A tryptophan set in a β-strand, among leucine, valine and alanine side chains, gives this site its character, with charged residues on the helix and loops nearby. The target is a bacterial DUF222 domain-containing protein, and the binder is a 73-residue helical miniprotein. All structures and binding effects here come from computation, not laboratory measurement.

Target sequence: MSTPQDPAAAGFTLLDRQDAADLATYVSRARSVDPQAAVRLQGLDRVLAAWVSVIHPAGLLDTAPVVLGLRTMGLAQSCDLDLTVAASAITDRLARVAAEPEPAQPSPVFLSAPPQQVSAAWAGIVAPRTGWSAAGTVASHRVHEVARRGVQAVADTVPPDAGAPVVQKVRSRVWGASSDWGPLDGPEIPDGAAFALDVLGFIPSAEPTVRVAVEQTGQWARLSTGAGHVLVKLPR

Starting binder: DAIAFFISLLARLFRRFDDDDDSDDSRDRRFSRAFFDRAYRLFRAYFQENGFSFDGFSPSDFRSAFFLFVFFD

A model of the two together, with the target as the first chain:
Amino acid sequence: MSTPQDPAAAGFTLLDRQDAADLATYVSRARSVDPQAAVRLQGLDRVLAAWVSVIHPAGLLDTAPVVLGLRTMGLAQSCDLDLTVAASAITDRLARVAAEPEPAQPSPVFLSAPPQQVSAAWAGIVAPRTGWSAAGTVASHRVHEVARRGVQAVADTVPPDAGAPVVQKVRSRVWGASSDWGPLDGPEIPDGAAFALDVLGFIPSAEPTVRVAVEQTGQWARLSTGAGHVLVKLPR
Amino acid sequence: DAIAFFISLLARLFRRFDDDDDSDDSRDRRFSRAFFDRAYRLFRAYFQENGFSFDGFSPSDFRSAFFLFVFFD
Repeated sequence: MSTPQDPAAAGFTLLDRQDAADLATYVSRARSVDPQAAVRLQGLDRVLAAWVSVIHPAGLLDTAPVVLGLRTMGLAQSCDLDLTVAASAITDRLARVAAEPEPAQPSPVFLSAPPQQVSAAWAGIVAPRTGWSAAGTVASHRVHEVARRGVQAVADTVPPDAGAPVVQKVRSRVWGASSDWGPLDGPEIPDGAAFALDVLGFIPSAEPTVRVAVEQTGQWARLSTGAGHVLVKLPR
Repeated sequence: DAIAFFISLLARLFRRFDDDDDSDDSRDRRFSRAFFDRAYRLFRAYFQENGFSFDGFSPSDFRSAFFLFVFFD
């Protein structure tokens, strides 16, 4: 007897194809930063949290900030899975969903759990869920300016034939620095957060008046738009 | 800031529905596409009637912002 409980039936039920498309876009942007990117998919009751890392220390002596991307969305069924998987495994599954005919009515989308998990040093770094207080807002054009200046600084500093450790040291210095983002109540935000907001597509390029909400708890800052959130662990 | 206020108001309304009906069936309806479409239309109308701008705020943006509050308590 073939049981209807297929072992591959574990997974996440998203509310509709728009949420599936949004997740695919988000995870694809993480892959553009690192083709070997991992994604942590965390089900908490009816909420899916999808975590990626944009910047994190390569080793004990690396001063890079911890800069994580987060996208949250609803689940049609309660879920407590917590998986760290290759980003490519998620985009492959979502590409198959996108290839299916669009249903006549909005309907839930099942995202099966990839069978193999991967190890990611950043996946054990947990931002607090409580204690957040407002620290102000930042205009999206300021975020774009900080990100662009940092990208140019890395390009100007890294020799053309530099090896990965040299590249990482330059990235750690550039993205660990804190530019003038405008008036904020709280500690200085590493510029890597601006890079993450930009590269993950959380700020619209054509909308200079969109405001990024900034909140802080302990050594964490959270920068949020309607498209997603960046979490930065601040240096001591 | 206006978005944070709007979402906190929605979270309070969402919790009132939960308090009035504890059934799993009611929770399932609250996490449906139809629920969020109706909630979005109600809040869009509220903002427009009270002179707030709601330009460029899609139903998908509404759901995404809502789940920030649910995740972070």

Each step mutates the parent, meaning the best binder so far, and is compared with it.

## Step 1: Helices 1 and 4

The mutations are F14→L + A65→L. The starting binder has no reliable placement on the target, so neither old residue has known contacts. What the pair produces, in prediction, is essentially unaltered binding. The placement remains uncertain, and the starting binder stays the parent.

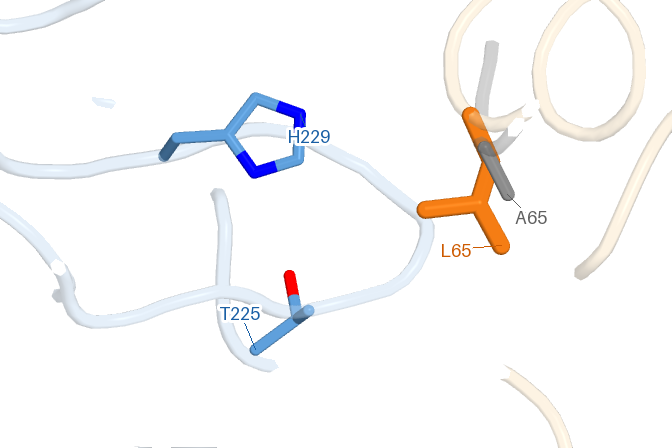
A65→L near target T225 and H229, with the old side chain gray, the new one orange and target residues blue. The close-ups each come from a single predicted structure, whose polar contacts are dashed; the text counts only contacts that most of the models share.

## Step 2: Positions 17 and 68

F17→L + L68→S changes helices 1 and 4 of the same unplaced parent. Under these mutations, the modelled interface becomes stronger, and both are carried forward. S68 hydrogen-bonds to target T72 and H229 and rests against the histidine, while L17 finds no lasting partner. A small hydroxyl side chain plausibly suits this polar spot better than leucine, though the two mutations are not tested apart.

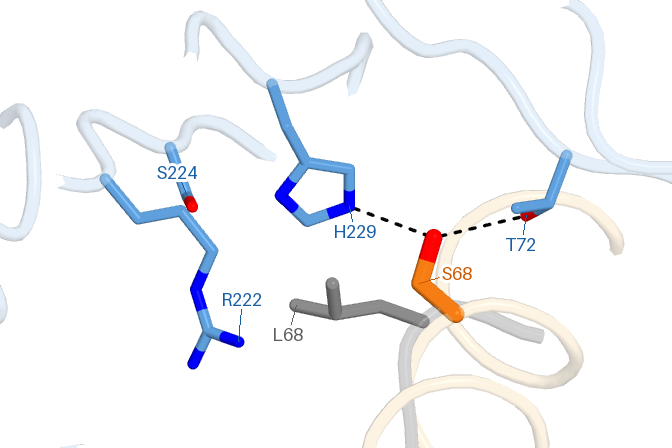
L68→S with target T72, R222, S224 and H229.

## Step 3: A loop aromatic

F57→Y adds a hydroxyl to a binder ring that lies against target G226. Predicted binding improves, giving a new parent. Y57 keeps the same contact and shows no new hydrogen bond. The more polar ring may suit a partly exposed position, but the contacts do not explain the gain.

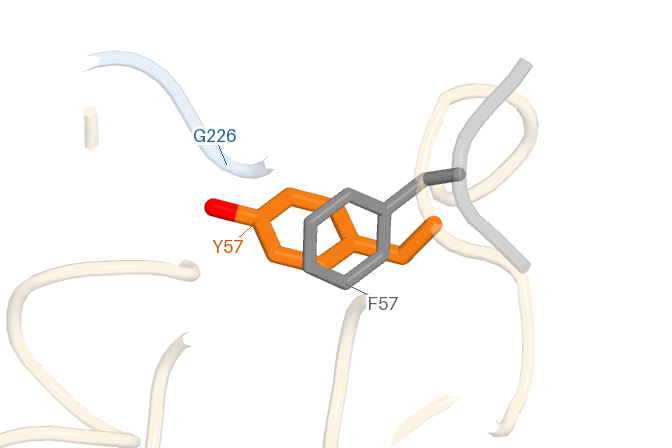
F57→Y beside target G226.

## Step 4: Positions 49 and 70

In E49→A + V70→Y, the helix 3 glutamate has no steady partner, and the helix 4 valine touches target V47. What the pair produces is much tighter predicted binding, and this design becomes the parent. A49 stays clear of the target, Y70 lies against V47, and binder F71 gains contact with target Q42. The larger ring may cover this hydrophobic area more fully, although removing the glutamate could also contribute.

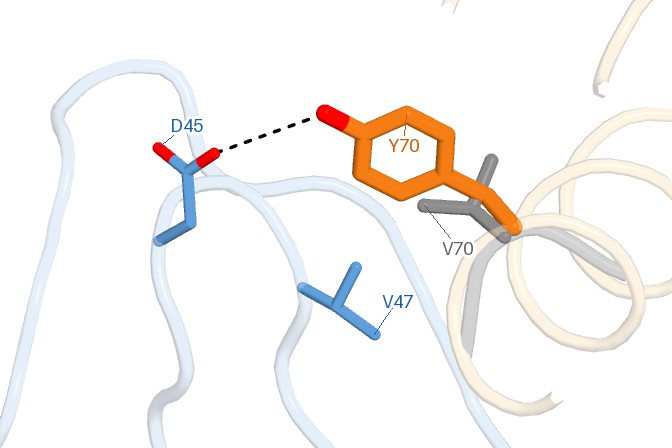
V70→Y with target D45 and V47.

## Step 5: Positions 27 and 56

Next is R27→E + G56→A. Binder R27, in helix 2, forms a salt bridge with target D45 while sitting near the like charge of R46. The loop residue G56 has no regular contact. Under this pair, the computed interface becomes much weaker, so the parent stays.

E27 has no partner, binder D28 loses its salt bridge to target R46, and A56 meets target P204. Charge reversal could disrupt the pairing on this target loop, but the alanine may be responsible too.

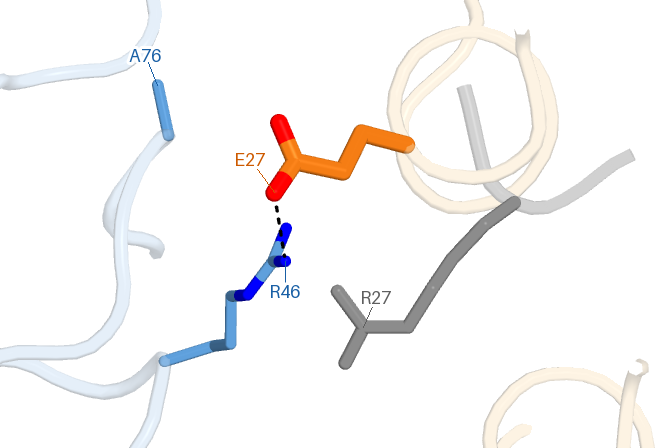
R27→E with target R46 and A76, the old binder overlaid on the new pose.

## Step 6: The loop glycine

G56→A is now made alone, at a position with no steady hold on the target. Predicted binding worsens sharply, and the mutation is dropped. A56 touches target E207, and binder F71 loses target Q42. Glycine may permit a backbone turn or a close approach that a methyl group hinders. Since this mutation suffices for a large loss, step 5 says little about E27 itself.

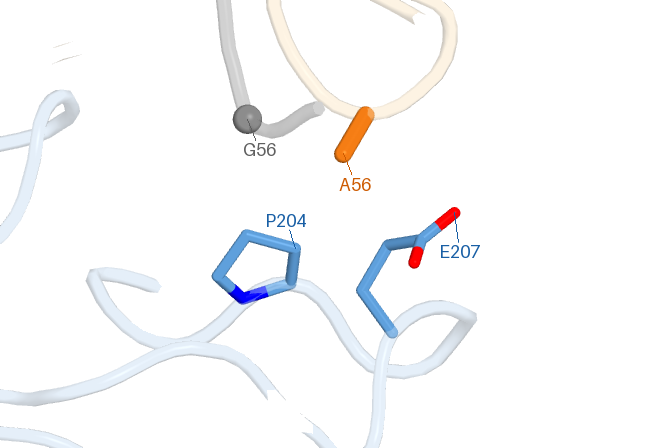
G56→A with target P204 and E207.

## Step 7: An aspartate in helix 3

D37→A removes a binder charge that has no consistent target contact. What it produces in the model is far weaker binding, and the parent is kept. A37 makes no contact either, yet the pose shifts and binder R33 leaves target D16. The aspartate may support the binder's own structure, but the contacts give no direct explanation.

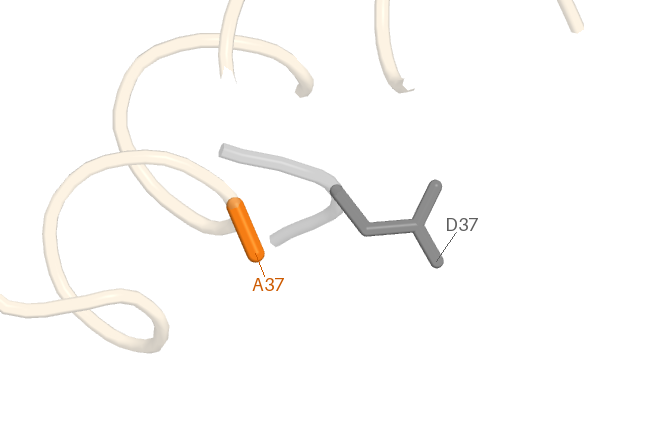
D37→A, with the old binder overlaid on the new pose and no target residue close enough to draw.

## Step 8: Helices 1 and 3

F14→L + N50→R replaces two binder residues that do not engage the target. Under these mutations, the interface is expected to become much weaker, so neither is kept. The new side chains also lack partners, but binder R27 loses its salt bridge to target D45. An indirect effect on helix packing is possible, and it cannot be assigned to either mutation.

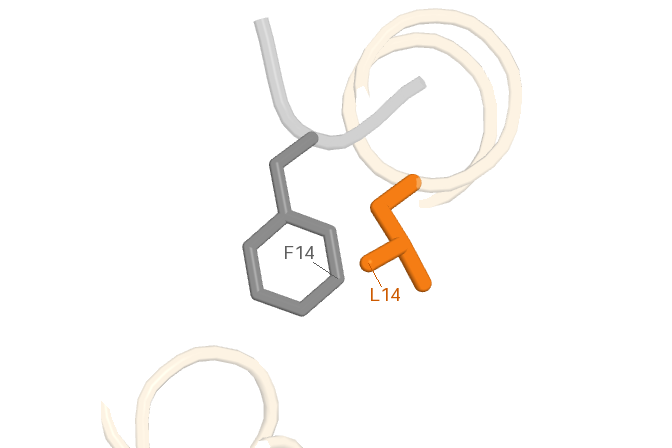
F14→L, with the old binder overlaid on the new pose and no target residue near enough to show.

## Step 9: Two phenylalanines

F31→D + F67→E puts acids in place of two binder rings. F31 lies against target R46, and F67 covers target V47, M73 and G74. Computed binding deteriorates greatly, leaving the parent in place. The binder can no longer be positioned with confidence. Lost nonpolar packing and the cost of burying charge are likely causes, though each position's share is unknown.

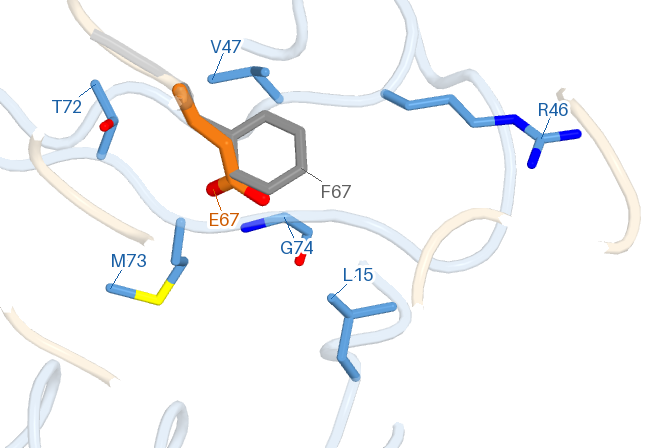
F67→E with target L15, R46, V47, T72, M73 and G74.

## Step 10: Positions 14 and 60

F14→L + S60→R pairs the non-contacting helix 1 position with a helix 4 serine that hydrogen-bonds to target D22. What this produces is much weaker predicted binding, and the pair is discarded. L14 still touches nothing on the target. R60 forms a salt bridge with D22 and leans on target Q18, but also approaches the positive target R71, while binder F71 loses target Q42. Arginine may be too long here, though L14 complicates that reading.

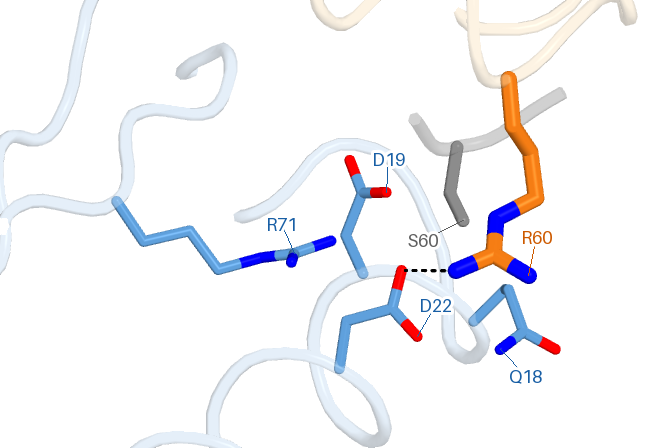
S60→R with target Q18, D19, D22 and R71.

## Step 11: An aspartate in helix 2

D25→E lengthens a binder side chain that has no steady target partner. Under this mutation, the modelled interface becomes neither clearly stronger nor weaker, and the parent stands. E25 likewise makes no contact, consistent with an exposed position that accepts either acid.

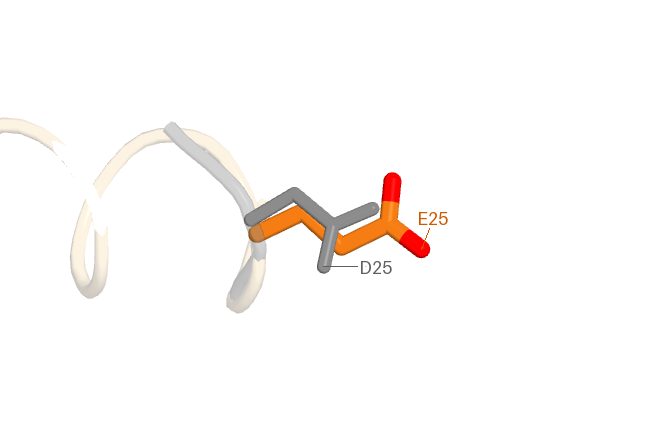
D25→E, with no target residue within drawing range.

## Step 12: Neighbors in helix 4

S60→R + D61→E lengthens adjacent binder residues. S60 hydrogen-bonds to target D22, and D61 forms a salt bridge with target R71 despite lying near D22. Predicted binding falls steeply, so both mutations are set aside.

R60 again bridges to D22, but E61 has no partner. Further along, binder S64 loses its hydrogen bonds to target T72, and binder S68 stops packing against target H229. The longer side chains may unseat the helix.

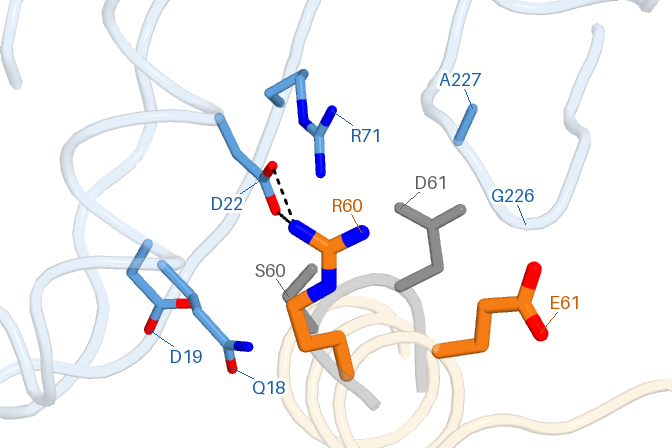
S60→R + D61→E with target Q18, D19, D22, R71, G226 and A227.

## Step 13: Position 60 alone

S60→R by itself replaces the serine bonded to target D22. What it produces is far weaker computed binding, and the parent is unchanged. R60 gains the D22 salt bridge but sits close to target R71. Binder D61 loses its bridge to that arginine, and binder S64 loses a backbone hydrogen bond to target T72.

Every R60 variant fares badly in prediction, including step 12, where no close approach to R71 appears. Bulk is therefore a better common explanation than repulsion alone.

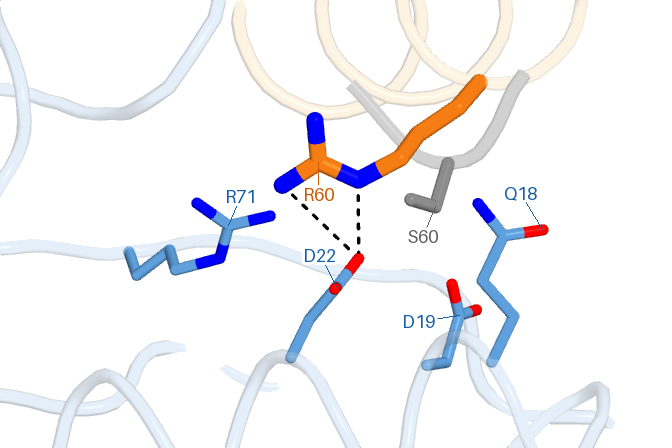
S60→R alone, among target Q18, D19, D22 and R71.

## Step 14: Positions 61 and 72

In D61→Q + F72→W, the aspartate pairs with target R71, and the phenylalanine nestles among target L70, R129, R222 and L231. Under this pair, the predicted interface becomes weaker, and the parent is retained.

W72 keeps those neighbors, reaches target W132 and hydrogen-bonds to target H229. However, Q61 has no partner, and binder S60 and S64 lose their hydrogen bonds to target D22 and T72. The missing salt bridge or the larger ring could be displacing the helix.

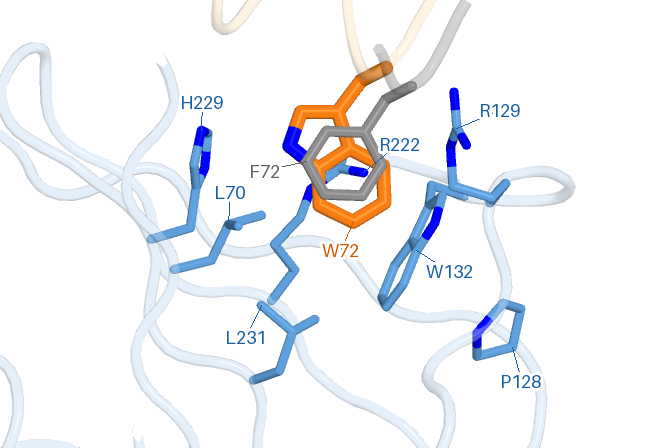
F72→W with target L70, P128, R129, W132, R222, H229 and L231.

## Step 15: Positions 27 and 71

R27→W + F71→T changes the arginine paired with target D45 and the ring that sits among target Q42, L44, V47, A49, W51 and R129. Binder F71 also makes a backbone hydrogen bond to R129. Modelled binding worsens greatly, and neither mutation is adopted.

W27 rests on target R46 without a salt bridge, and T71 touches only target L44. Binder F72 moves toward target L44, A49 and W51 and away from R222. Threonine probably underfills the pocket, though the loss of R27 may matter as well.

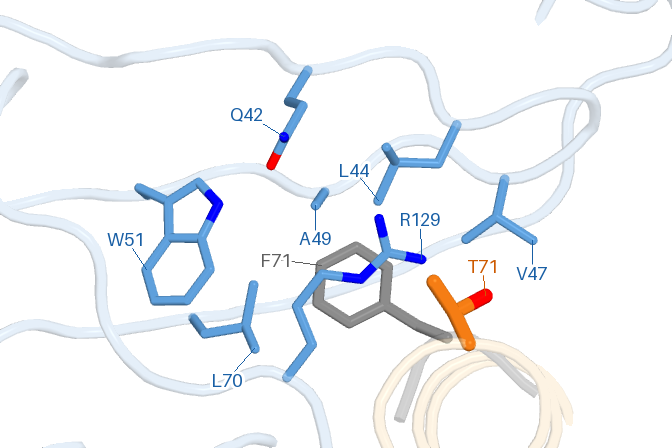
F71→T with target Q42, L44, V47, A49, W51, L70 and R129.

## What the target wants

The best design comes from step 4 and carries F17→L + E49→A + F57→Y + L68→S + V70→Y. It has a confidently modelled interface and far better predicted binding than the starting binder.

Final binder: DAIAFFISLLARLFRRLDDDDDSDDSRDRRFSRAFFDRAYRLFRAYFQANGFSFDGYSPSDFRSAFFSFYFFD

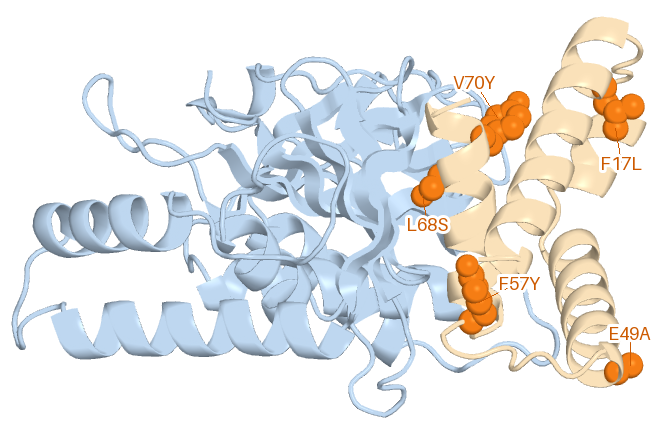
The final complex, with the target pale blue, the binder pale orange and side chains that differ from the start as orange spheres.

The predictions favor an interface carried by helix 4, with aromatic rings on the target's strands. Binder F67 and Y70 cover target V47, F71 fills the pocket at target W51, and F72 lies against target L70 and L231. Small polar residues suit the rest of this face: binder S60 at target D22, S64 and S68 at target T72, and the short acid D61 at target R71. Around them, binder R63 pairs with target D16 and D19, Y57 rests on target G226, and R27, D28 and F31 meet the target's D45–R46 loop.

The clearest things to avoid, each predicted to hurt on its own, are arginine at binder position 60 and alanine at 56 or 37. Evidence from paired mutations also argues against acids at 31 and 67, a small residue at 71, and replacing R27 or D61. In these models, a new contact is worth little if it disturbs the seating of helix 4.